# Side-chain substitutions at a minibinder interface with Pcc1

A methionine sits amid a strip of hydrophobic side chains on one helix of Pcc1, a transcription factor from Methanomicrobiales. This strip and a more polar neighbouring helix form the site addressed by a 94-residue helical minibinder.

Target sequence: MSSPLRMPYEAVFEFKTPMAVRIFESVVPESEDMGRSFASVKLEGENRISLFVQAEDVSALRAALNTWLRLINIADEMQEVVNP

Starting binder: SQKEILAELIEGLRKVAAELRKQARKVKDPDDFEKLAMKLRLAANTAAVLIREALEAGVEVTEEEMKFLEKIIKMADEWEKEVKKRAAEKAAQQ

Predicted starting complex, target first:
Amino acid sequence: MSSPLRMPYEAVFEFKTPMAVRIFESVVPESEDMGRSFASVKLEGENRISLFVQAEDVSALRAALNTWLRLINIADEMQEVVNP
Amino acid sequence: SQKEILAELIEGLRKVAAELRKQARKVKDPDDFEKLAMKLRLAANTAAVLIREALEAGVEVTEEEMKFLEKIIKMADEWEKEVKKRAAEKAAQQ
């Protein structure tokens, strides 16, 4: 899904983890957030997740990043809880 | 066995849900409650992933494990409604 011209602010983050598949699957259902930003997550192989965020302005970008980085961190912590 | 592993993982998530409920009773700050609701949602999503993986692998999922999944999803839904309610109340006061 490409963003409209009014979303010029972007960020990309990558996370290397042996638990990438489960983390990806647990956060994907949350990817339907809407409004002033767009976010997507991508599973790259079995050990890497990339997060791509676009937004209308810096404030929306910061908010979207805070939300998504928190989601990914919580999903990672859940993998420790379920004791692989 | 895979069935024993599933049971242990679900029990871990049951403990997480119980702890989140204890913390939620003490929390007054709407932003802190939202953080707890996010943790509960991710616990519910993780339970759903584990159970789906088990079913696809032909591993038995007990009625108790399915009931837990239903309960934690419902709790996550309820907490997300509460987050919106608290956010609206805070905005109205400011």

All structures and outcomes here come from computed predictions of the interface, not from measurements of affinity. Each mutant carries substitutions in the binder and is compared with the parent, the best design up to that point.

## Leu42Phe

Leu42Phe is predicted to be harmful. The parent's leucine, on helix 2, nestles among target Ser26, Leu71, Ile74 and Ala75. The mutant cannot be placed reliably, perhaps because a rigid aromatic ring is too large for this space between the target helices.

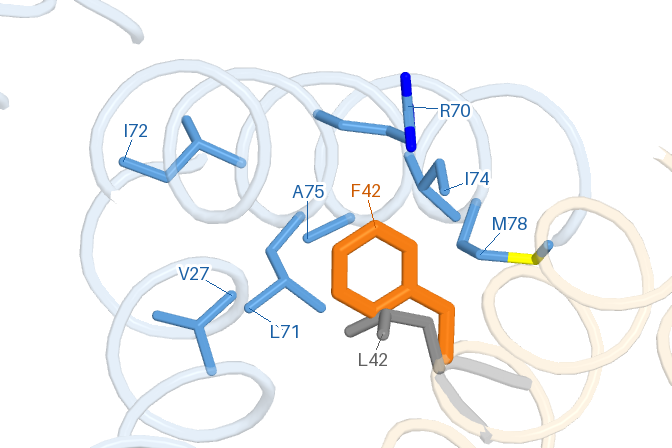
Leu42Phe overlaid on the parent's pose, with the old side chain gray, the new one orange and target residues, including Leu71, Ile74 and Ala75, blue. In every panel, a dashed line is a polar contact in that particular model; the text goes by what most predictions agree on, which may be fewer bonds.

## Val49Asn

With Val49Asn, predicted binding is weaker. The helix 2 valine rests against target Glu25, and its replacement leaves the binding geometry uncertain. A small nonpolar group may suit the glutamate's methylenes better than an amide does.

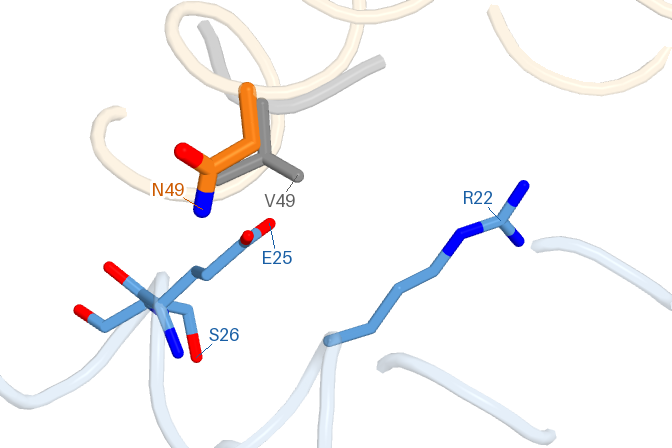
Val49Asn on the parent's pose, beside target Arg22, Glu25 and Ser26.

## Lys35Asp and Thr46His

The mutant combining Lys35Asp and Thr46His is expected to be a weaker binder. On helix 2, Lys35 lies against the similarly charged target Arg70, and Thr46 touches target Val82. Aspartate should relieve the repulsion, but no dependable complex emerges, and either substitution could be responsible.

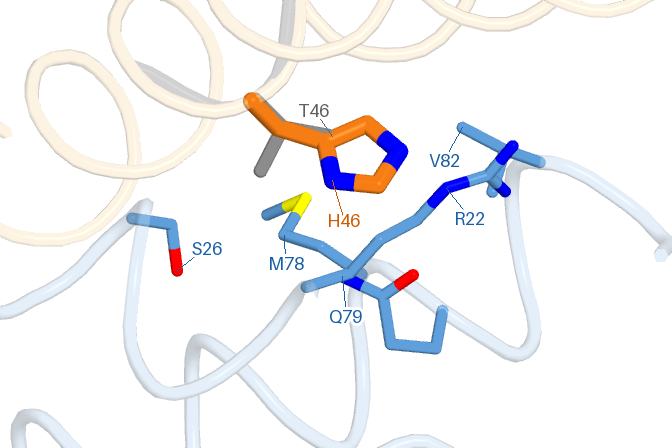
Thr46His superimposed on the parent, near target Met78, Gln79 and Val82.

## Met38Ile and Val49Asp

The modelled interface deteriorates with Met38Ile and Val49Asp. Met38 extends from helix 2 across target Arg70, Leu71 and Ile74, while Val49 meets target Glu25. The new contacts are unresolved; isoleucine's shorter reach and repulsion between aspartate and glutamate are both plausible causes.

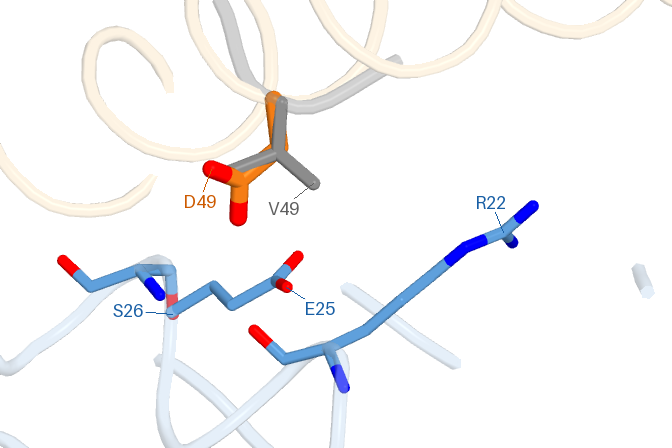
Val49Asp on the parent's pose, with target Arg22, Glu25 and Ser26.

## Gly12Ser and Lys39Glu

Together, Gly12Ser and Lys39Glu are predicted to be harmful. Gly12 on helix 1 only grazes target Val81, and Lys39 on helix 2 leans on target Ile74. The pair yields no trustworthy arrangement, and the effects of added bulk and reversed charge cannot be separated.

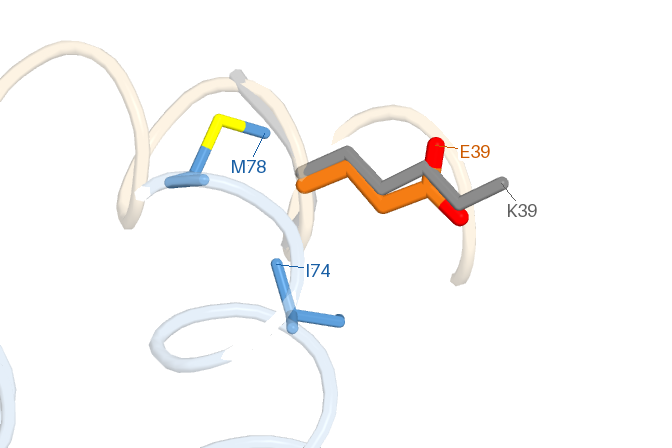
Lys39Glu overlaid on the parent, beside target Ile74 and Met78.

## Arg52Leu

Arg52Leu gives weaker predicted binding. The helix 2 arginine forms a salt bridge with target Glu25, which leucine cannot do. That loss may explain why the mutant has no well-defined position on the target.

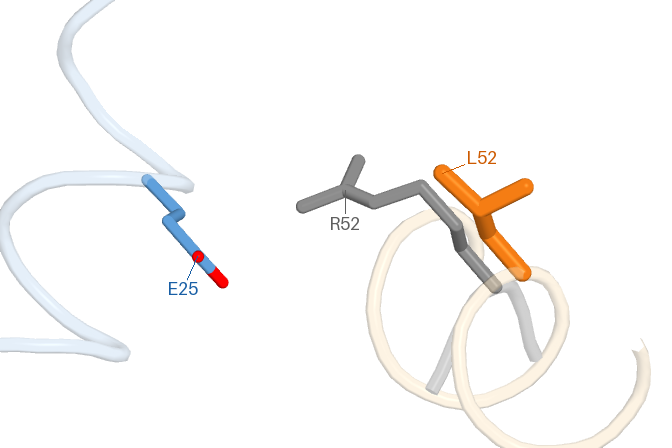
Arg52Leu on the parent's pose, opposite target Glu25.

## Lys39Ile

The Lys39Ile mutant is expected to be a weaker binder. Although the lysine contacts hydrophobic target Ile74, a more hydrophobic replacement produces no convincing complex. A flexible, unbranched chain may follow this surface better, or the positive charge may contribute.

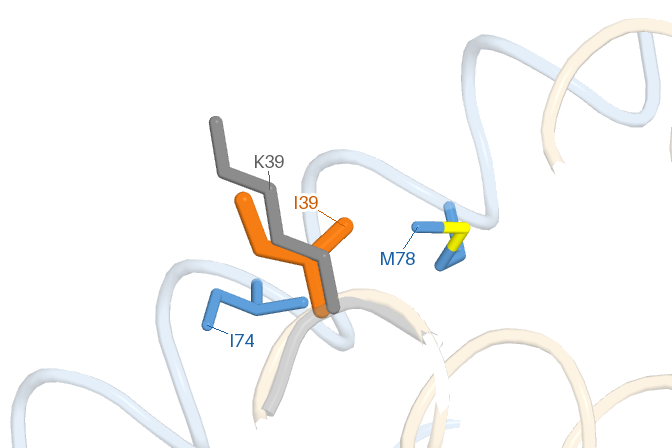
Lys39Ile superimposed on the parent, with target Ile74 and Met78.

## Arg52Tyr and Glu53Trp

With Arg52Tyr and Glu53Trp, the modelled interface deteriorates. In the parent, these helix 2 residues form salt bridges with target Glu25 and Arg22, respectively. The mutant's placement is uncertain, and the neutral rings probably fail to compensate for the lost charge pairing.

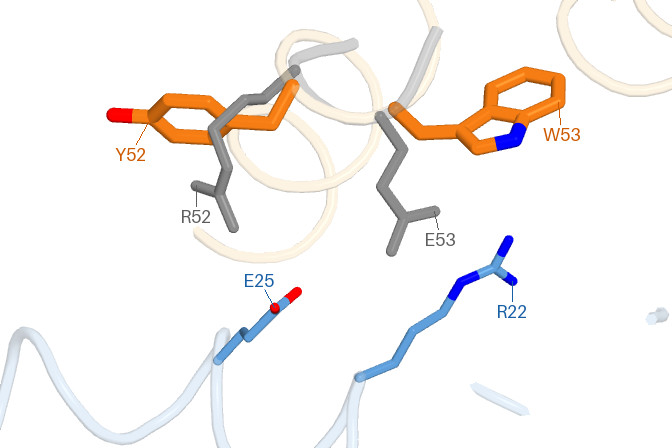
Arg52Tyr and Glu53Trp on the parent's pose, facing target Arg22 and Glu25.

## Lys35Tyr

Lys35Tyr gives far stronger predicted binding. Tyrosine keeps the contact with target Arg70, removes the positive charge beside it and also reaches target Ile74. Elsewhere, binder Leu13 gains contact with target Met78. Relief of repulsion and the ring's broader packing surface probably both contribute. This mutant becomes the parent.

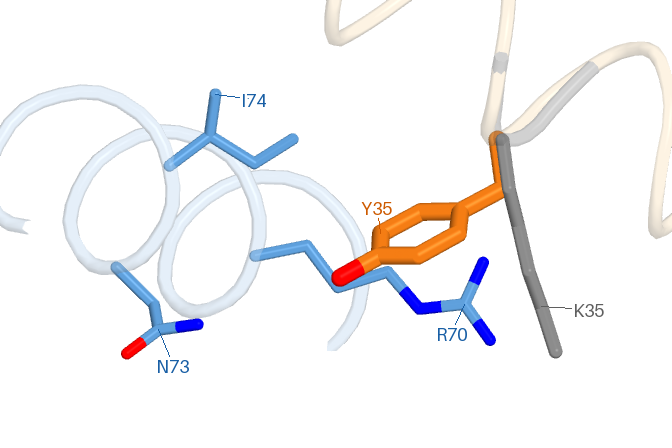
Lys35Tyr beside target Arg70, Asn73 and Ile74.

## Leu13Ile and Leu42Ile

Together, Leu13Ile and Leu42Ile are predicted to be helpful. On helix 1, Ile13 keeps target Val82 but loses Met78. On helix 2, Ile42 retains target Leu71, Ile74 and Ala75 but loses Ser26. Binder Ala43 also parts from target Met78. These losses do not explain the gain, and neither substitution can be credited alone. Both are carried forward.

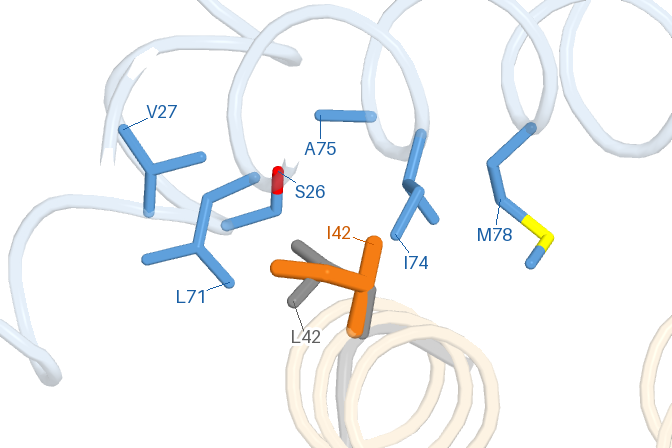
Leu42Ile among target Ser26, Leu71, Ile74 and Ala75.

## Arg41His

The Arg41His mutant is expected to be a much weaker binder. The helix 2 arginine lies against target Glu30; histidine preserves that contact and adds a hydrogen bond, while binder Glu80 on helix 3 no longer sits near the same carboxylate. These apparently favorable changes leave the result unexplained, although losing a positive charge near acidic residues may matter.

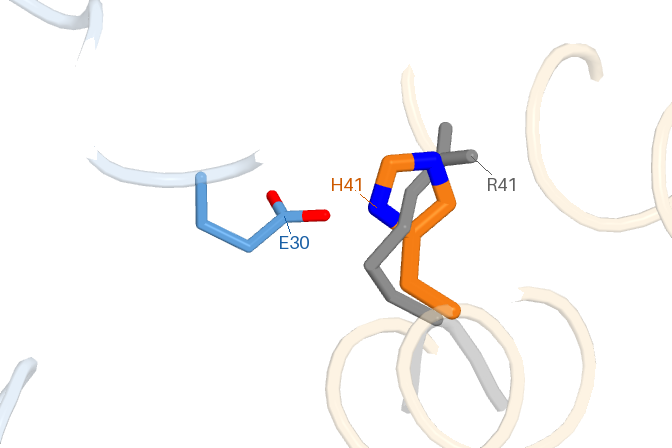
Arg41His next to target Glu30.

## Leu9Gln

The modelled interface improves with Leu9Gln. The helix 1 leucine touches target Val82 and Pro84. Glutamine gives up the proline but stays against the valine and hydrogen-bonds to its backbone, plausibly because a helix end offers unpaired backbone groups. Binder Ala43 and Leu50 also regain contact with target Met78 and Arg22, respectively. The substitution joins the parent.

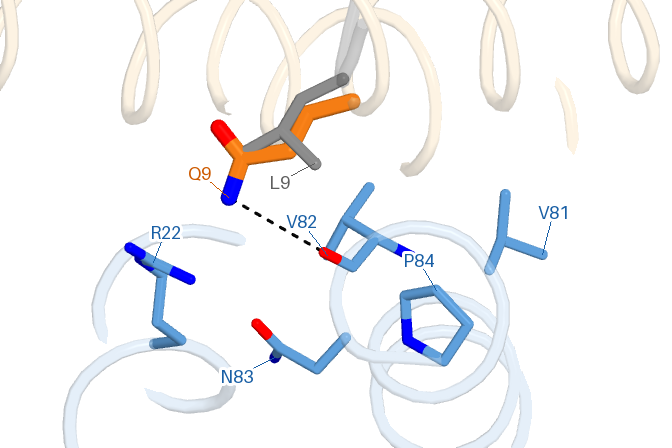
Leu9Gln near target Val81, Val82, Asn83 and Pro84.

## Lys39Trp and Asn45Lys

Lys39Trp with Asn45Lys is predicted to be very harmful. In the parent, Lys39 contacts target Ile74, while Asn45, also on helix 2, hydrogen-bonds to target Glu30 and the backbone of target Ser26. No reliable complex is obtained. Lysine may be unable to reproduce the amide's geometry, or tryptophan may crowd the interface.

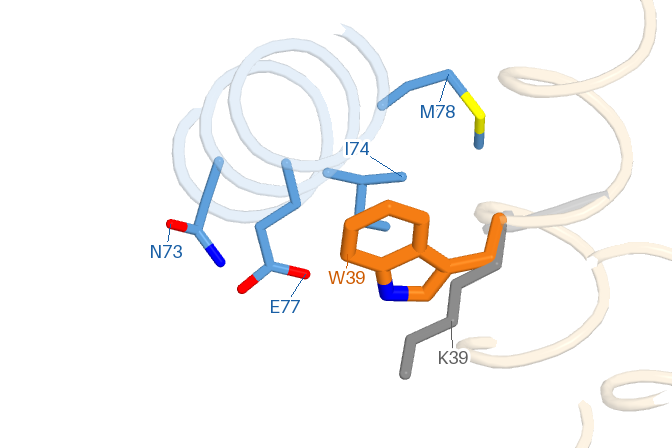
Lys39Trp overlaid on the parent, near target Ile74, Glu77 and Met78.

## Gly12Tyr and Thr46His

With Gly12Tyr and Thr46His, predicted binding is far weaker. Binder Gly12 skims target Val81, and Thr46 fits against target Met78 and Val82. The mutant's contacts are uncertain, but either ring could obstruct close approach. Thr46His also accompanied Lys35Asp, which casts suspicion on histidine without isolating it.

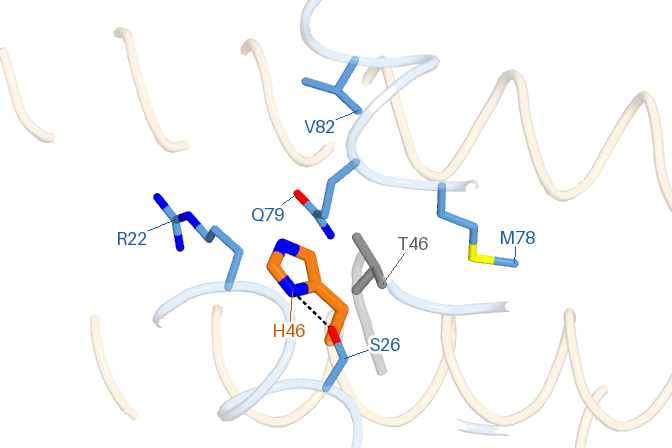
Thr46His among target Ser26, Met78, Gln79 and Val82.

## Leu50Met

Leu50Met is predicted to be harmless, with no clear benefit. Like the helix 2 leucine, methionine touches target Arg22 and Val82, consistent with their similar size and nonpolar character. The parent is retained.

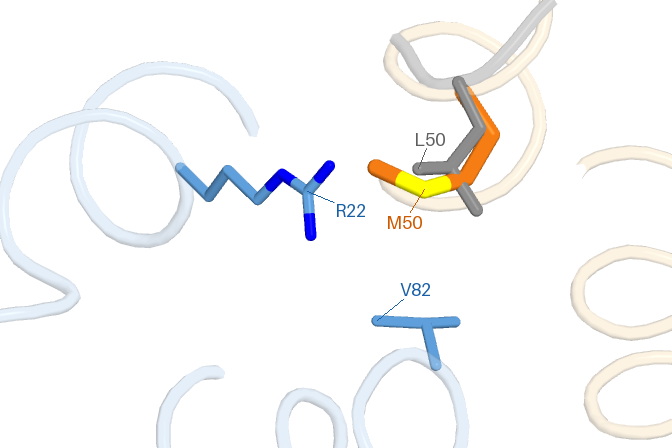
Leu50Met beside target Arg22 and Val82.

## Leu50Glu

Leu50Glu leaves predicted binding about the same. Glutamate exchanges leucine's packing against target Arg22 and Val82 for a salt bridge to that arginine, against which binder Glu53 now also rests. The gains and losses appear to balance, and the parent keeps leucine.

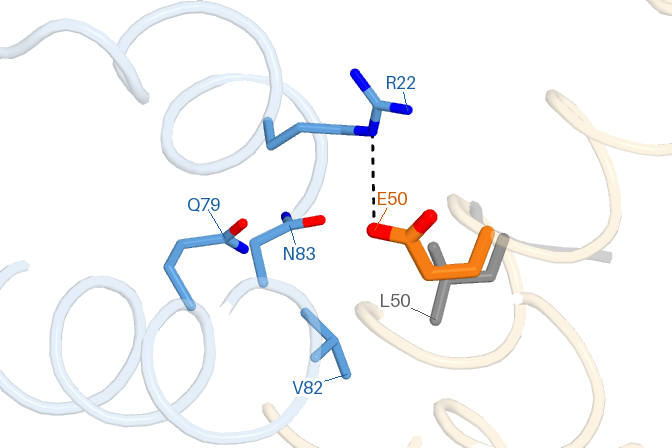
Leu50Glu near target Arg22, Gln79, Val82 and Asn83.

## What Pcc1 asks of a binder

The best design carries Leu9Gln, Leu13Ile, Lys35Tyr and Leu42Ile. Its interface is confidently modelled, and it is expected to be a far stronger binder than the starting design.

Final binder: SQKEILAEQIEGIRKVAAELRKQARKVKDPDDFEYLAMKLRIAANTAAVLIREALEAGVEVTEEEMKFLEKIIKMADEWEKEVKKRAAEKAAQQ

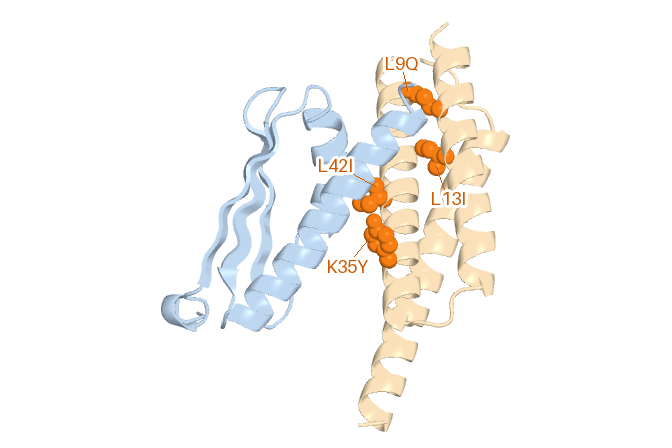
The whole final complex, with the target pale blue, the binder pale orange and side chains that differ from the start as orange spheres.

Along the target's hydrophobic strip, the predictions favor aliphatic side chains: binder Ile13, Val16, Met38 and Ile42, with small Ala43 and Thr46, cover the surface from target Leu71 through Met78 to Val82. At one end, the clearest preference is for tyrosine over lysine at binder position 35, against target Arg70 and Ile74. At the other, glutamine at position 9 supplies a hydrogen bond to the target backbone.

Facing the polar helix, the predictions favor keeping binder Arg41 and Asn45 by target Glu30, Val49 by target Glu25, and Glu53 by target Arg22, although Asn45 and Glu53 are changed only in double mutants. Binder Arg52 is preferred to leucine in the starting design, but its salt bridge is absent from the final model. Position 50 accepts leucine, methionine or glutamate.

The predictions disfavor phenylalanine at binder position 42, isoleucine at 39, histidine at 41 and asparagine at 49. Paired substitutions suggest, less firmly, avoiding rings at positions 12, 39 and 46 and a negative charge at 49.